Mutations in a minibinder against an Aerococcus DUF1492 domain-containing protein

The target is a DUF1492 domain-containing protein from Aerococcus: MTNLAKEKLLKFSNEQQKLQRYKEQLVELNAIATNTTTELKKVVVTSSKSNSFDGQLARISDLKSEIIKQSIVVNAEQQELKYYVNSLSDESYVEVITLRYFDNLPWFEVWQDMHCSQSKMYRLHDAALKELNEMMKVNESNVGVNWE

The starting binder is: MPRRRRGPSRAARRLRRRRKSAVFDYLQRMLIRLDASDDGDEDSDALFIFLIEMQVALQHMPN

Structure prediction before any mutation:
Amino acid sequence: MTNLAKEKLLKFSNEQQKLQRYKEQLVELNAIATNTTTELKKVVVTSSKSNSFDGQLARISDLKSEIIKQSIVVNAEQQELKYYVNSLSDESYVEVITLRYFDNLPWFEVWQDMHCSQSKMYRLHDAALKELNEMMKVNESNVGVNWE
Amino acid sequence: MPRRRRGPSRAARRLRRRRKSAVFDYLQRMLIRLDASDDGDEDSDALFIFLIEMQVALQHMPN
Repeated sequence: MTNLAKEKLLKFSNEQQKLQRYKEQLVELNAIATNTTTELKKVVVTSSKSNSFDGQLARISDLKSEIIKQSIVVNAEQQELKYYVNSLSDESYVEVITLRYFDNLPWFEVWQDMHCSQSKMYRLHDAALKELNEMMKVNESNVGVNWE
Repeated sequence: MPRRRRGPSRAARRLRRRRKSAVFDYLQRMLIRLDASDDGDEDSDALFIFLIEMQVALQHMPN
């Protein structure tokens, strides 16, 4: 029996982290482009200014397009998952899922932040997933069965 | 574990984390709305990059 909730949460967490890496790449690329433009003004303005600038702008534009596409997908997935998470019966369930999958904390930081034992954190995590699975199974029945 | 220096309480850390997440989510919504209304001008691209820079800085901000 697969754990549908865990699979969806891990997928979202991975997509969120990938999107964050794209954003960091854009910041870095823009900083390089700004610095490169300054250096070109100092040394050689006319020989390569247009071509280098156009190439850098094209890379930034491509990355902007990818970030937008992924942001829309990740945002929609986040809204769906937050709907289920906010319906959990216990605030500790909400906390463990949020810290692990939305804030992307490693397990040792999760139980330290919750001020509970590692063992209790795993029990809360398992209980939270059980409730999420039940919620998601109902919705899977409404839109169709992916697998048994 | 070494004795923790006087840092924020558990409740204060939780509140700060929630505020950080709320600001991040607000910036995310602005970014998506900007794209939906964007006609591709240079001011829109500059604002997009600024919003991304703010999100990256926010994620790297220490507590």

All structures and binding changes described here are computed predictions, not experimental observations.

Adding p.Phe24Leu and p.Ile52Ala to the starting binder, the first reference, should make binding weaker. In binder helix 2, Ile52 rests against target Lys23 and Leu26, whereas alanine only grazes target Leu26 and Val27. Binder position 24, in helix 1, loses contacts that were already marginal. The missing hydrophobic bulk at 52 is the likelier cause.

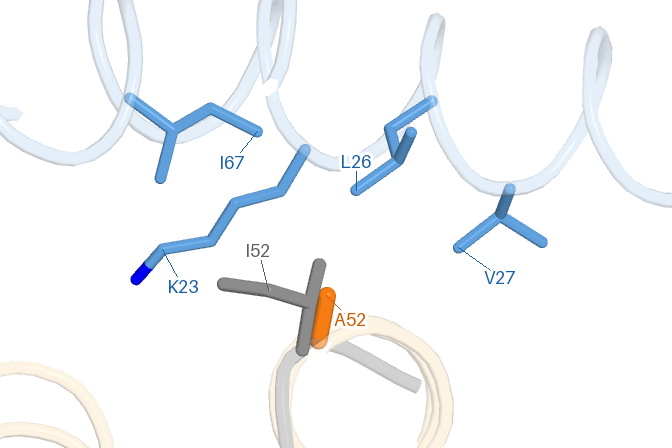
Binder p.Ile52Ala, with the old side chain gray, the new one orange, and target Lys23, Leu26, Val27 and Ile67 blue. Dashes in these pictures mark polar contacts in a single prediction; the description keeps to bonds found in a majority of the models.

My read on p.Arg13Phe with p.Gln59Glu is a loss in predicted affinity. In binder helix 1, Arg13 forms a salt bridge with target Asp113, which phenylalanine can only lie against. Binder position 59 touches target Gln20 either way, so suspicion falls on the lost charge pair.

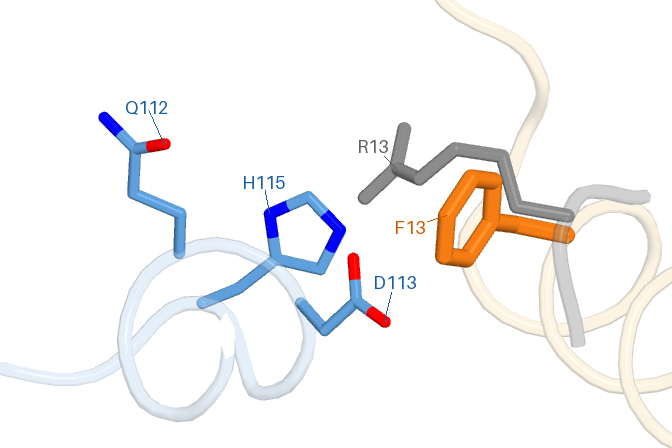
Binder p.Arg13Phe beside target Gln112, Asp113 and His115.

For p.Asp35Gly with p.His60Arg, the computed effect on binding is favorable. Binder position 35 largely lets go of target Ile68, position 60 loses its hydrogen bond to target Glu24, and binder Ile32 gains contact with target Ser71. Removing a carboxylate from beside a hydrophobic side chain may help, but the contacts offer no clear explanation. This design becomes the reference.

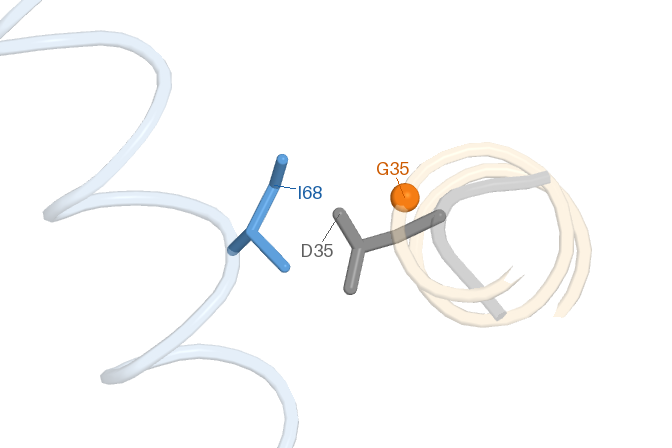
Binder p.Asp35Gly beside target Ile68.

Modeling suggests that, with p.Phe48Asp and p.Gln55Tyr, the binder loses a great deal of affinity. In helix 2, binder Phe48 spans target Leu26, Lys64, Ile67 and Ile68. Aspartate pairs with the lysine but abandons the three hydrophobic residues, probably a poor trade. Binder Tyr55 also replaces a hydrogen bond to target Lys23 with simple packing and may share the blame.

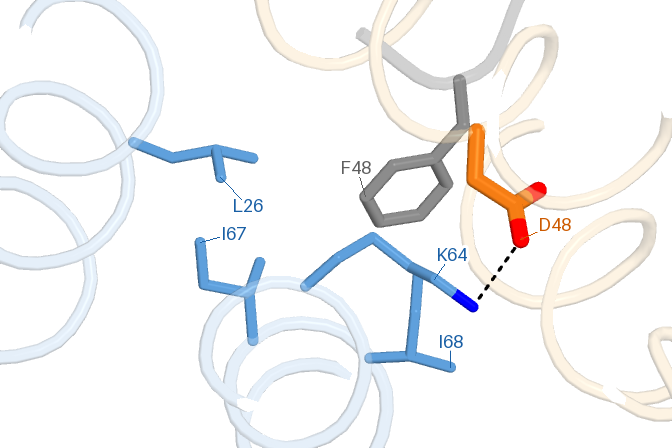
Binder p.Phe48Asp among target Leu26, Lys64, Ile67 and Ile68.

With p.Ile32Met and p.Ile49Ser, the binder's modeled grip on the target loosens. Binder Met32 keeps contact with target Ser71 and Ile72 but loses Asn75. Binder Ser49 hydrogen-bonds to target Asn30 where isoleucine lay against it, and binder Glu53 loses its own bond to that residue. Reduced packing on either helix could be responsible.

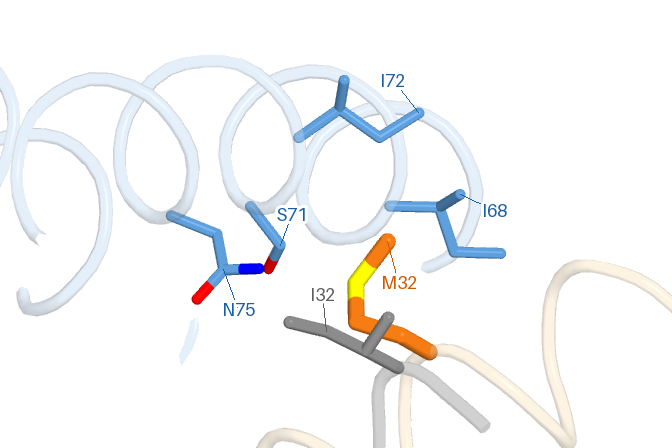
Binder p.Ile32Met near target Ile68, Ser71, Ile72 and Asn75.

Were the binder to take on p.Asp38Asn and p.Glu53Ser, the expected result would be little change in binding. Position 38, in the binder's connecting loop, gives up a salt bridge to target Lys64. Binder Ser53 loses the hydrogen bond to target Asn30 and hardly reaches Val27. These contacts appear dispensable, and the reference stands.

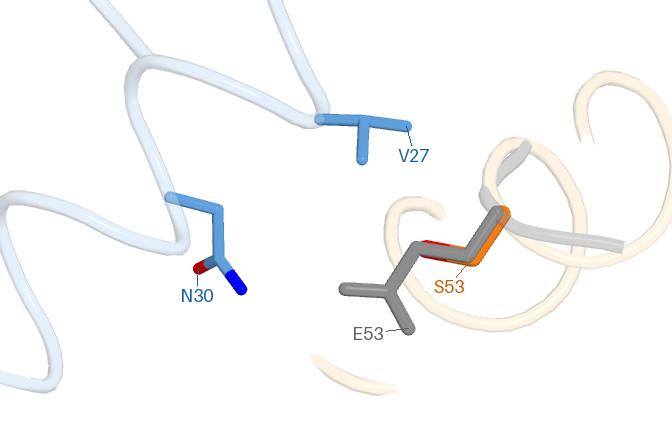
Binder p.Glu53Ser beside target Val27 and Asn30.

Adding p.Arg10Lys and p.Glu53Lys should leave binding about as predicted for the reference. Binder Lys10 stays against target His115 and gains a salt bridge to Glu95, while binder Lys53 keeps target Val27 but loses the bond to Asn30. Position 53 seems to tolerate even a charge reversal. Neither mutation is kept.

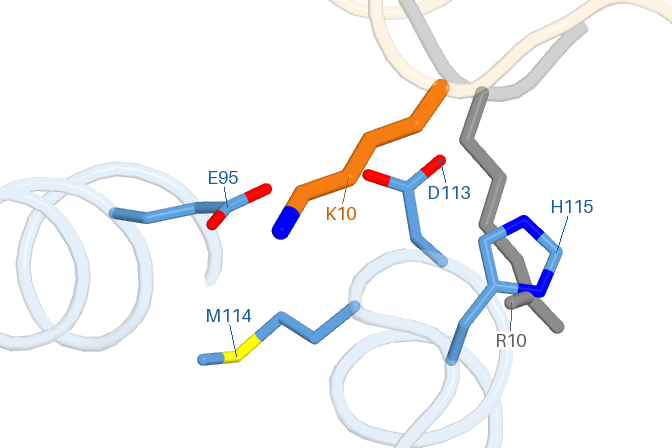
Binder p.Arg10Lys near target Glu95 and His115, with the old binder laid onto the new pose.

I read the prediction for p.Arg10Gln with p.Arg17Met as a loss in affinity. Binder Arg17 lies along target Leu99, Asp103 and Leu105 and pairs with Asp113, whereas methionine only brushes Leu99 and Asp103. Binder Gln10 also leaves target His115. Removing two positive charges that face an acidic patch plausibly explains the loss, though their shares are unknown.

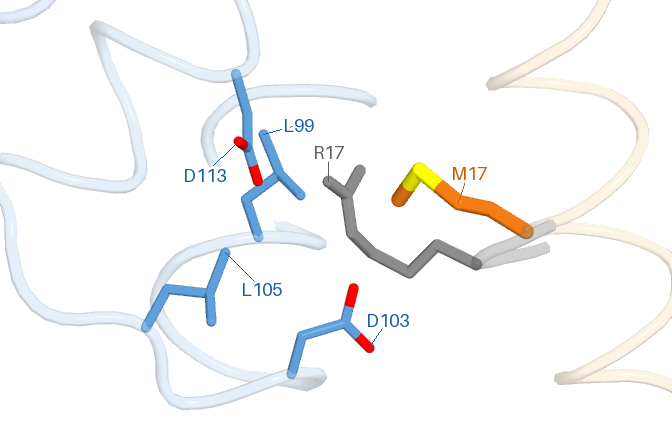
Binder p.Arg17Met near target Leu99, Asp103, Leu105 and Asp113.

For p.Asp43Glu with p.Gln59Glu, the computed effect on binding is essentially null, and the reference stays. Binder position 43 has no lasting target contact in either form, and position 59 still meets target Gln20. This tolerance of Glu59 points further toward p.Arg13Phe as the cause of the earlier loss.

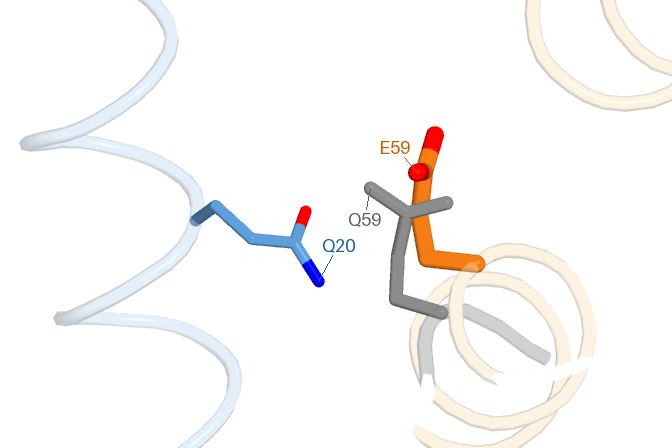
Binder p.Gln59Glu beside target Gln20.

Modeling suggests that, with p.Ile49Leu and p.Glu53Val, the binder retains about the same affinity. Binder Leu49 reaches target Leu26 as well as Asn30, while binder Val53 loses the bond to Asn30 and most contact with target Val27. The changes may cancel, or both may matter little. Neither is carried forward.

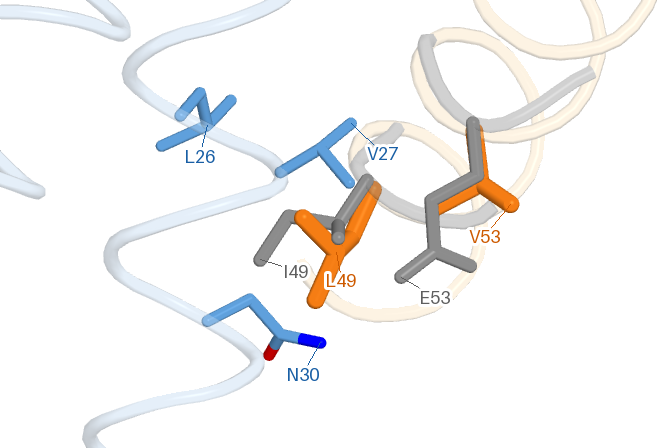
Binder p.Ile49Leu and p.Glu53Val near target Leu26, Val27 and Asn30.

With p.Asp45Glu and p.Ile49Met, the binder's predicted grip tightens. In helix 2, binder Glu45 preserves the salt bridge to target Lys64, and Met49 covers target Leu26 in addition to Asn30. Binder Phe48 loses target Ile67, and binder Glu53 its bond to Asn30. The longer, flexible side chains may fit more comfortably, but reaching Leu26 is an incomplete explanation, since leucine does that too. This design becomes the reference.

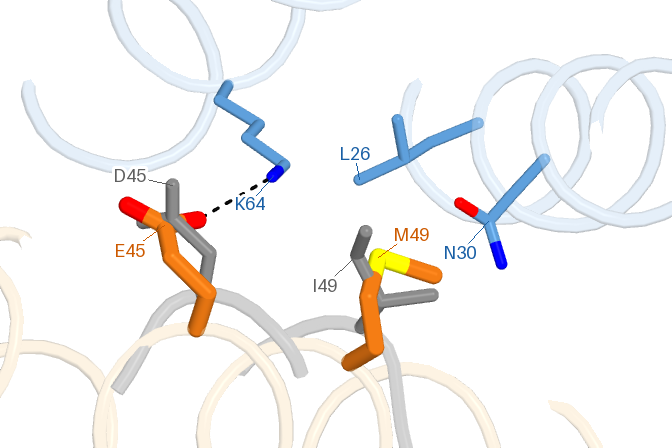
Binder p.Ile49Met and p.Asp45Glu near target Leu26, Asn30 and Lys64.

Were the binder to take on p.Asp25Glu and p.Met49Val, the expected result would be weaker binding. Binder Glu25 keeps the hydrogen bond to target Gln78 and adds a salt bridge to Lys82. Binder Val49 still touches target Asn30 but falls short of Leu26, so the shorter side chain probably costs more than the new charge pair returns.

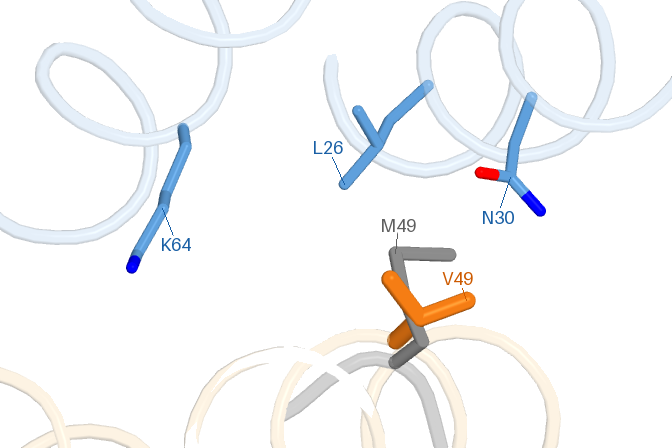
Binder p.Met49Val near target Leu26, Asn30 and Lys64.

Adding p.Ile52Glu and p.Glu53Asn is predicted to make binding far weaker. This design cannot be placed reliably on the target, so its contacts are unknown. In the reference, binder Ile52 sits against target Lys23 and Leu26, and binder Glu53 against target Val27. Given the tolerance at 53, putting a charge into the hydrophobic contact at 52 is the likely problem.

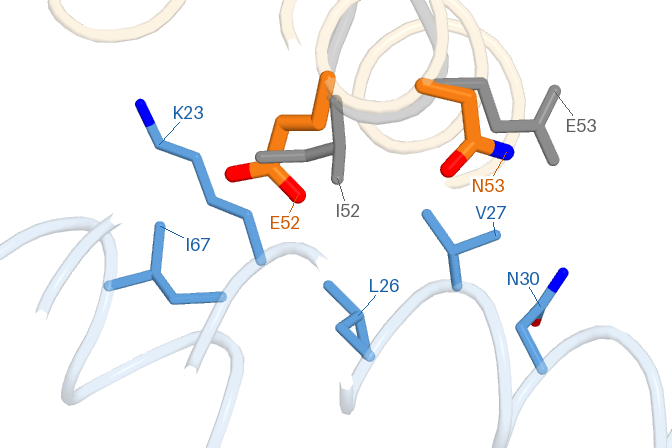
Binder p.Ile52Glu and p.Glu53Asn laid onto the earlier design's pose, near target Lys23, Leu26, Val27 and Asn30.

My read on p.Arg5Leu with p.Ile52Val is no real difference in predicted affinity. Binder position 5 makes no stable contact before or after, and Val52 keeps isoleucine's hold on target Lys23 and Leu26. A slightly smaller branched hydrophobe apparently suffices, even though binder Glu45 loses its salt bridge here. The reference is unchanged.

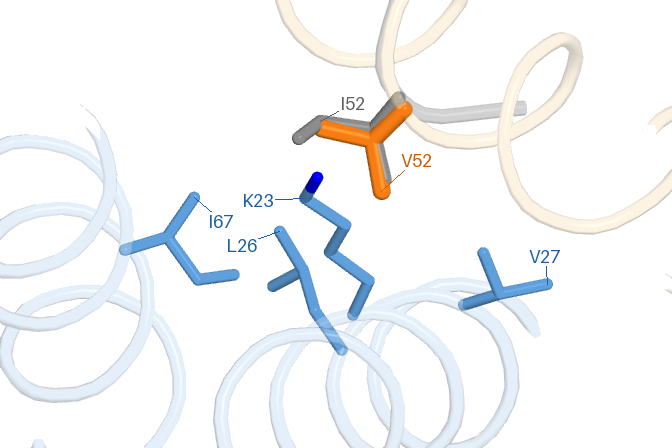
Binder p.Ile52Val among target Lys23, Leu26, Val27 and Ile67.

For p.Met1Pro with p.Asp25Asn, the computed effect on binding is negligible, and neither is kept. The binder's first residue has no persistent contact in either form. Binder Asn25 hydrogen-bonds to target Gln78 as aspartate does, suggesting that this contact needs no charge.

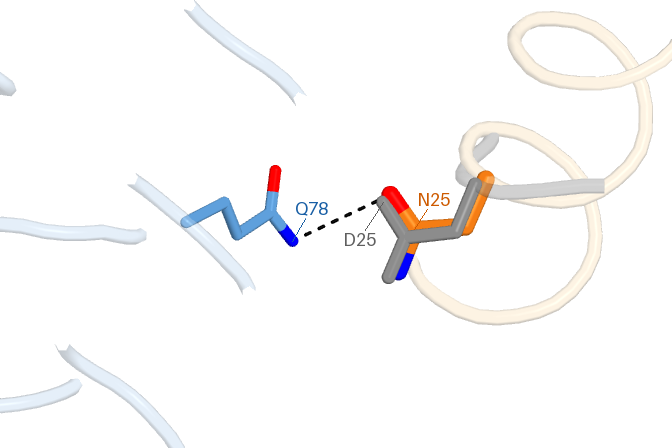
Binder p.Asp25Asn beside target Gln78.

Modeling suggests that, with p.Arg13Tyr and p.Val56Lys, the binder loses affinity. Binder Tyr13 hydrogen-bonds to target Asp113 but lacks arginine's salt bridge there and its bond to His115. Binder Val56 nestles among target Lys23, Glu24 and Val27, whereas lysine only skims Val27, and binder Ile52 and Gln59 lose contacts too. Either mutation could account for the loss.

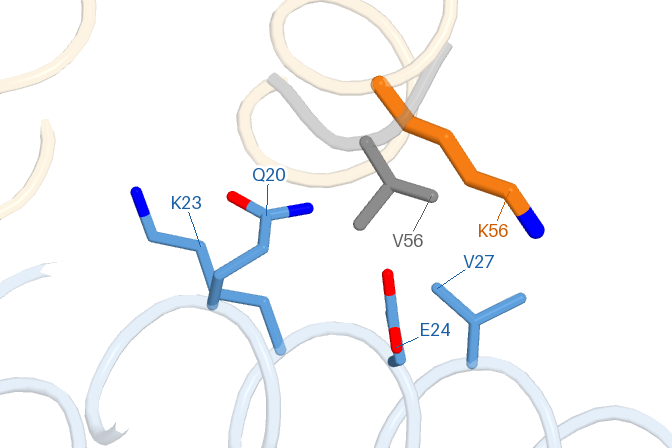
Binder p.Val56Lys near target Gln20, Lys23, Glu24 and Val27.

With p.Leu31Trp and p.Ile32Thr, the modeled grip neither tightens nor loosens appreciably. Binder Trp31 settles onto target Lys23, Ile67 and Ser71, which leucine scarcely reaches. Binder Thr32 stays against target Ser71 and Ile72 and adds hydrogen bonds to Ser71 and Asn75. The extra contacts bring no evident gain, for reasons that are unclear, and the reference stays.

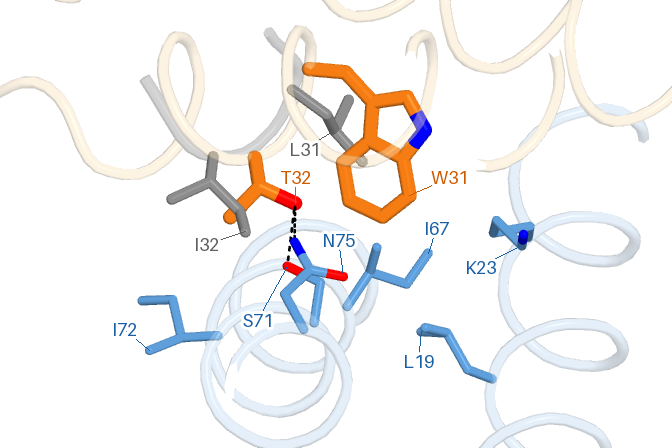
Binder p.Ile32Thr and p.Leu31Trp near target Lys23, Ile67, Ser71, Ile72 and Asn75.

Were the binder to take on p.Glu45Leu and p.Glu53Lys, the expected result would be much the same binding. Binder Leu45 cannot form the salt bridge to target Lys64, but binder Asp38 takes it up, which may compensate. Binder Lys53 touches target Val27 as glutamate does. Neither mutation is adopted.

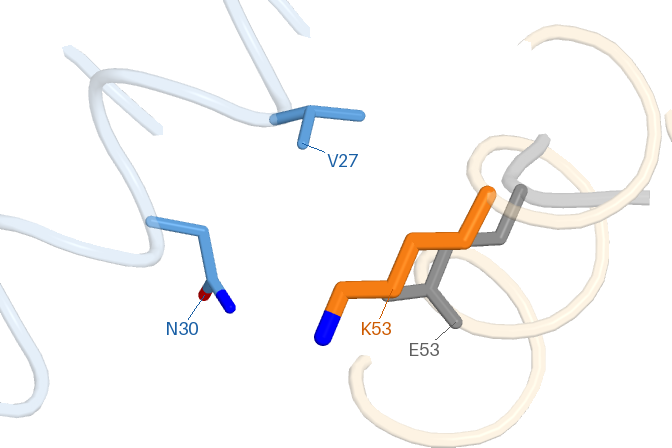
Binder p.Glu53Lys beside target Val27 and Asn30.

The best design overall carries p.Asp35Gly, p.Asp45Glu, p.Ile49Met and p.His60Arg. It is predicted to bind far better than the starting binder, with a confidently modeled interface.

Its sequence is: MPRRRRGPSRAARRLRRRRKSAVFDYLQRMLIRLGASDDGDEDSEALFMFLIEMQVALQRMPN

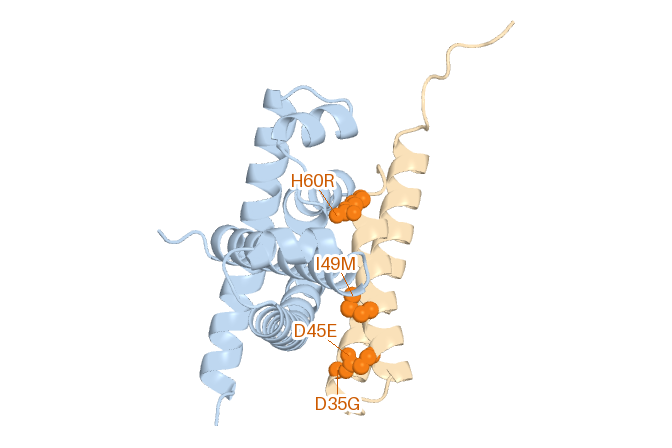
The final complex, with the target pale blue, the binder pale orange and the side chains that differ from the start as orange spheres.

Against this target, the predictions favor a hydrophobic face on binder helix 2, covering target Lys23, Leu26, Val27, Lys64 and Ile68. That means phenylalanine at 48, methionine at 49, isoleucine or valine at 52, and valine at 56. On helix 1 they favor arginines at 13 and 17 facing target Asp113, alongside basic residues at 10 and 14 near target Glu95. The best design also has glycine at 35, introduced together with arginine at 60, and an acidic partner for target Lys64.

Binder position 53 accepts varied side chains, and 25 accepts a neutral hydrogen-bonding one. Because the mutations come in pairs, these individual preferences remain inferences. The predictions argue against placing a charge at binder position 48, 52 or 56, shrinking 49 to serine or valine or 52 to alanine, and removing the positive charge at 13 or 17.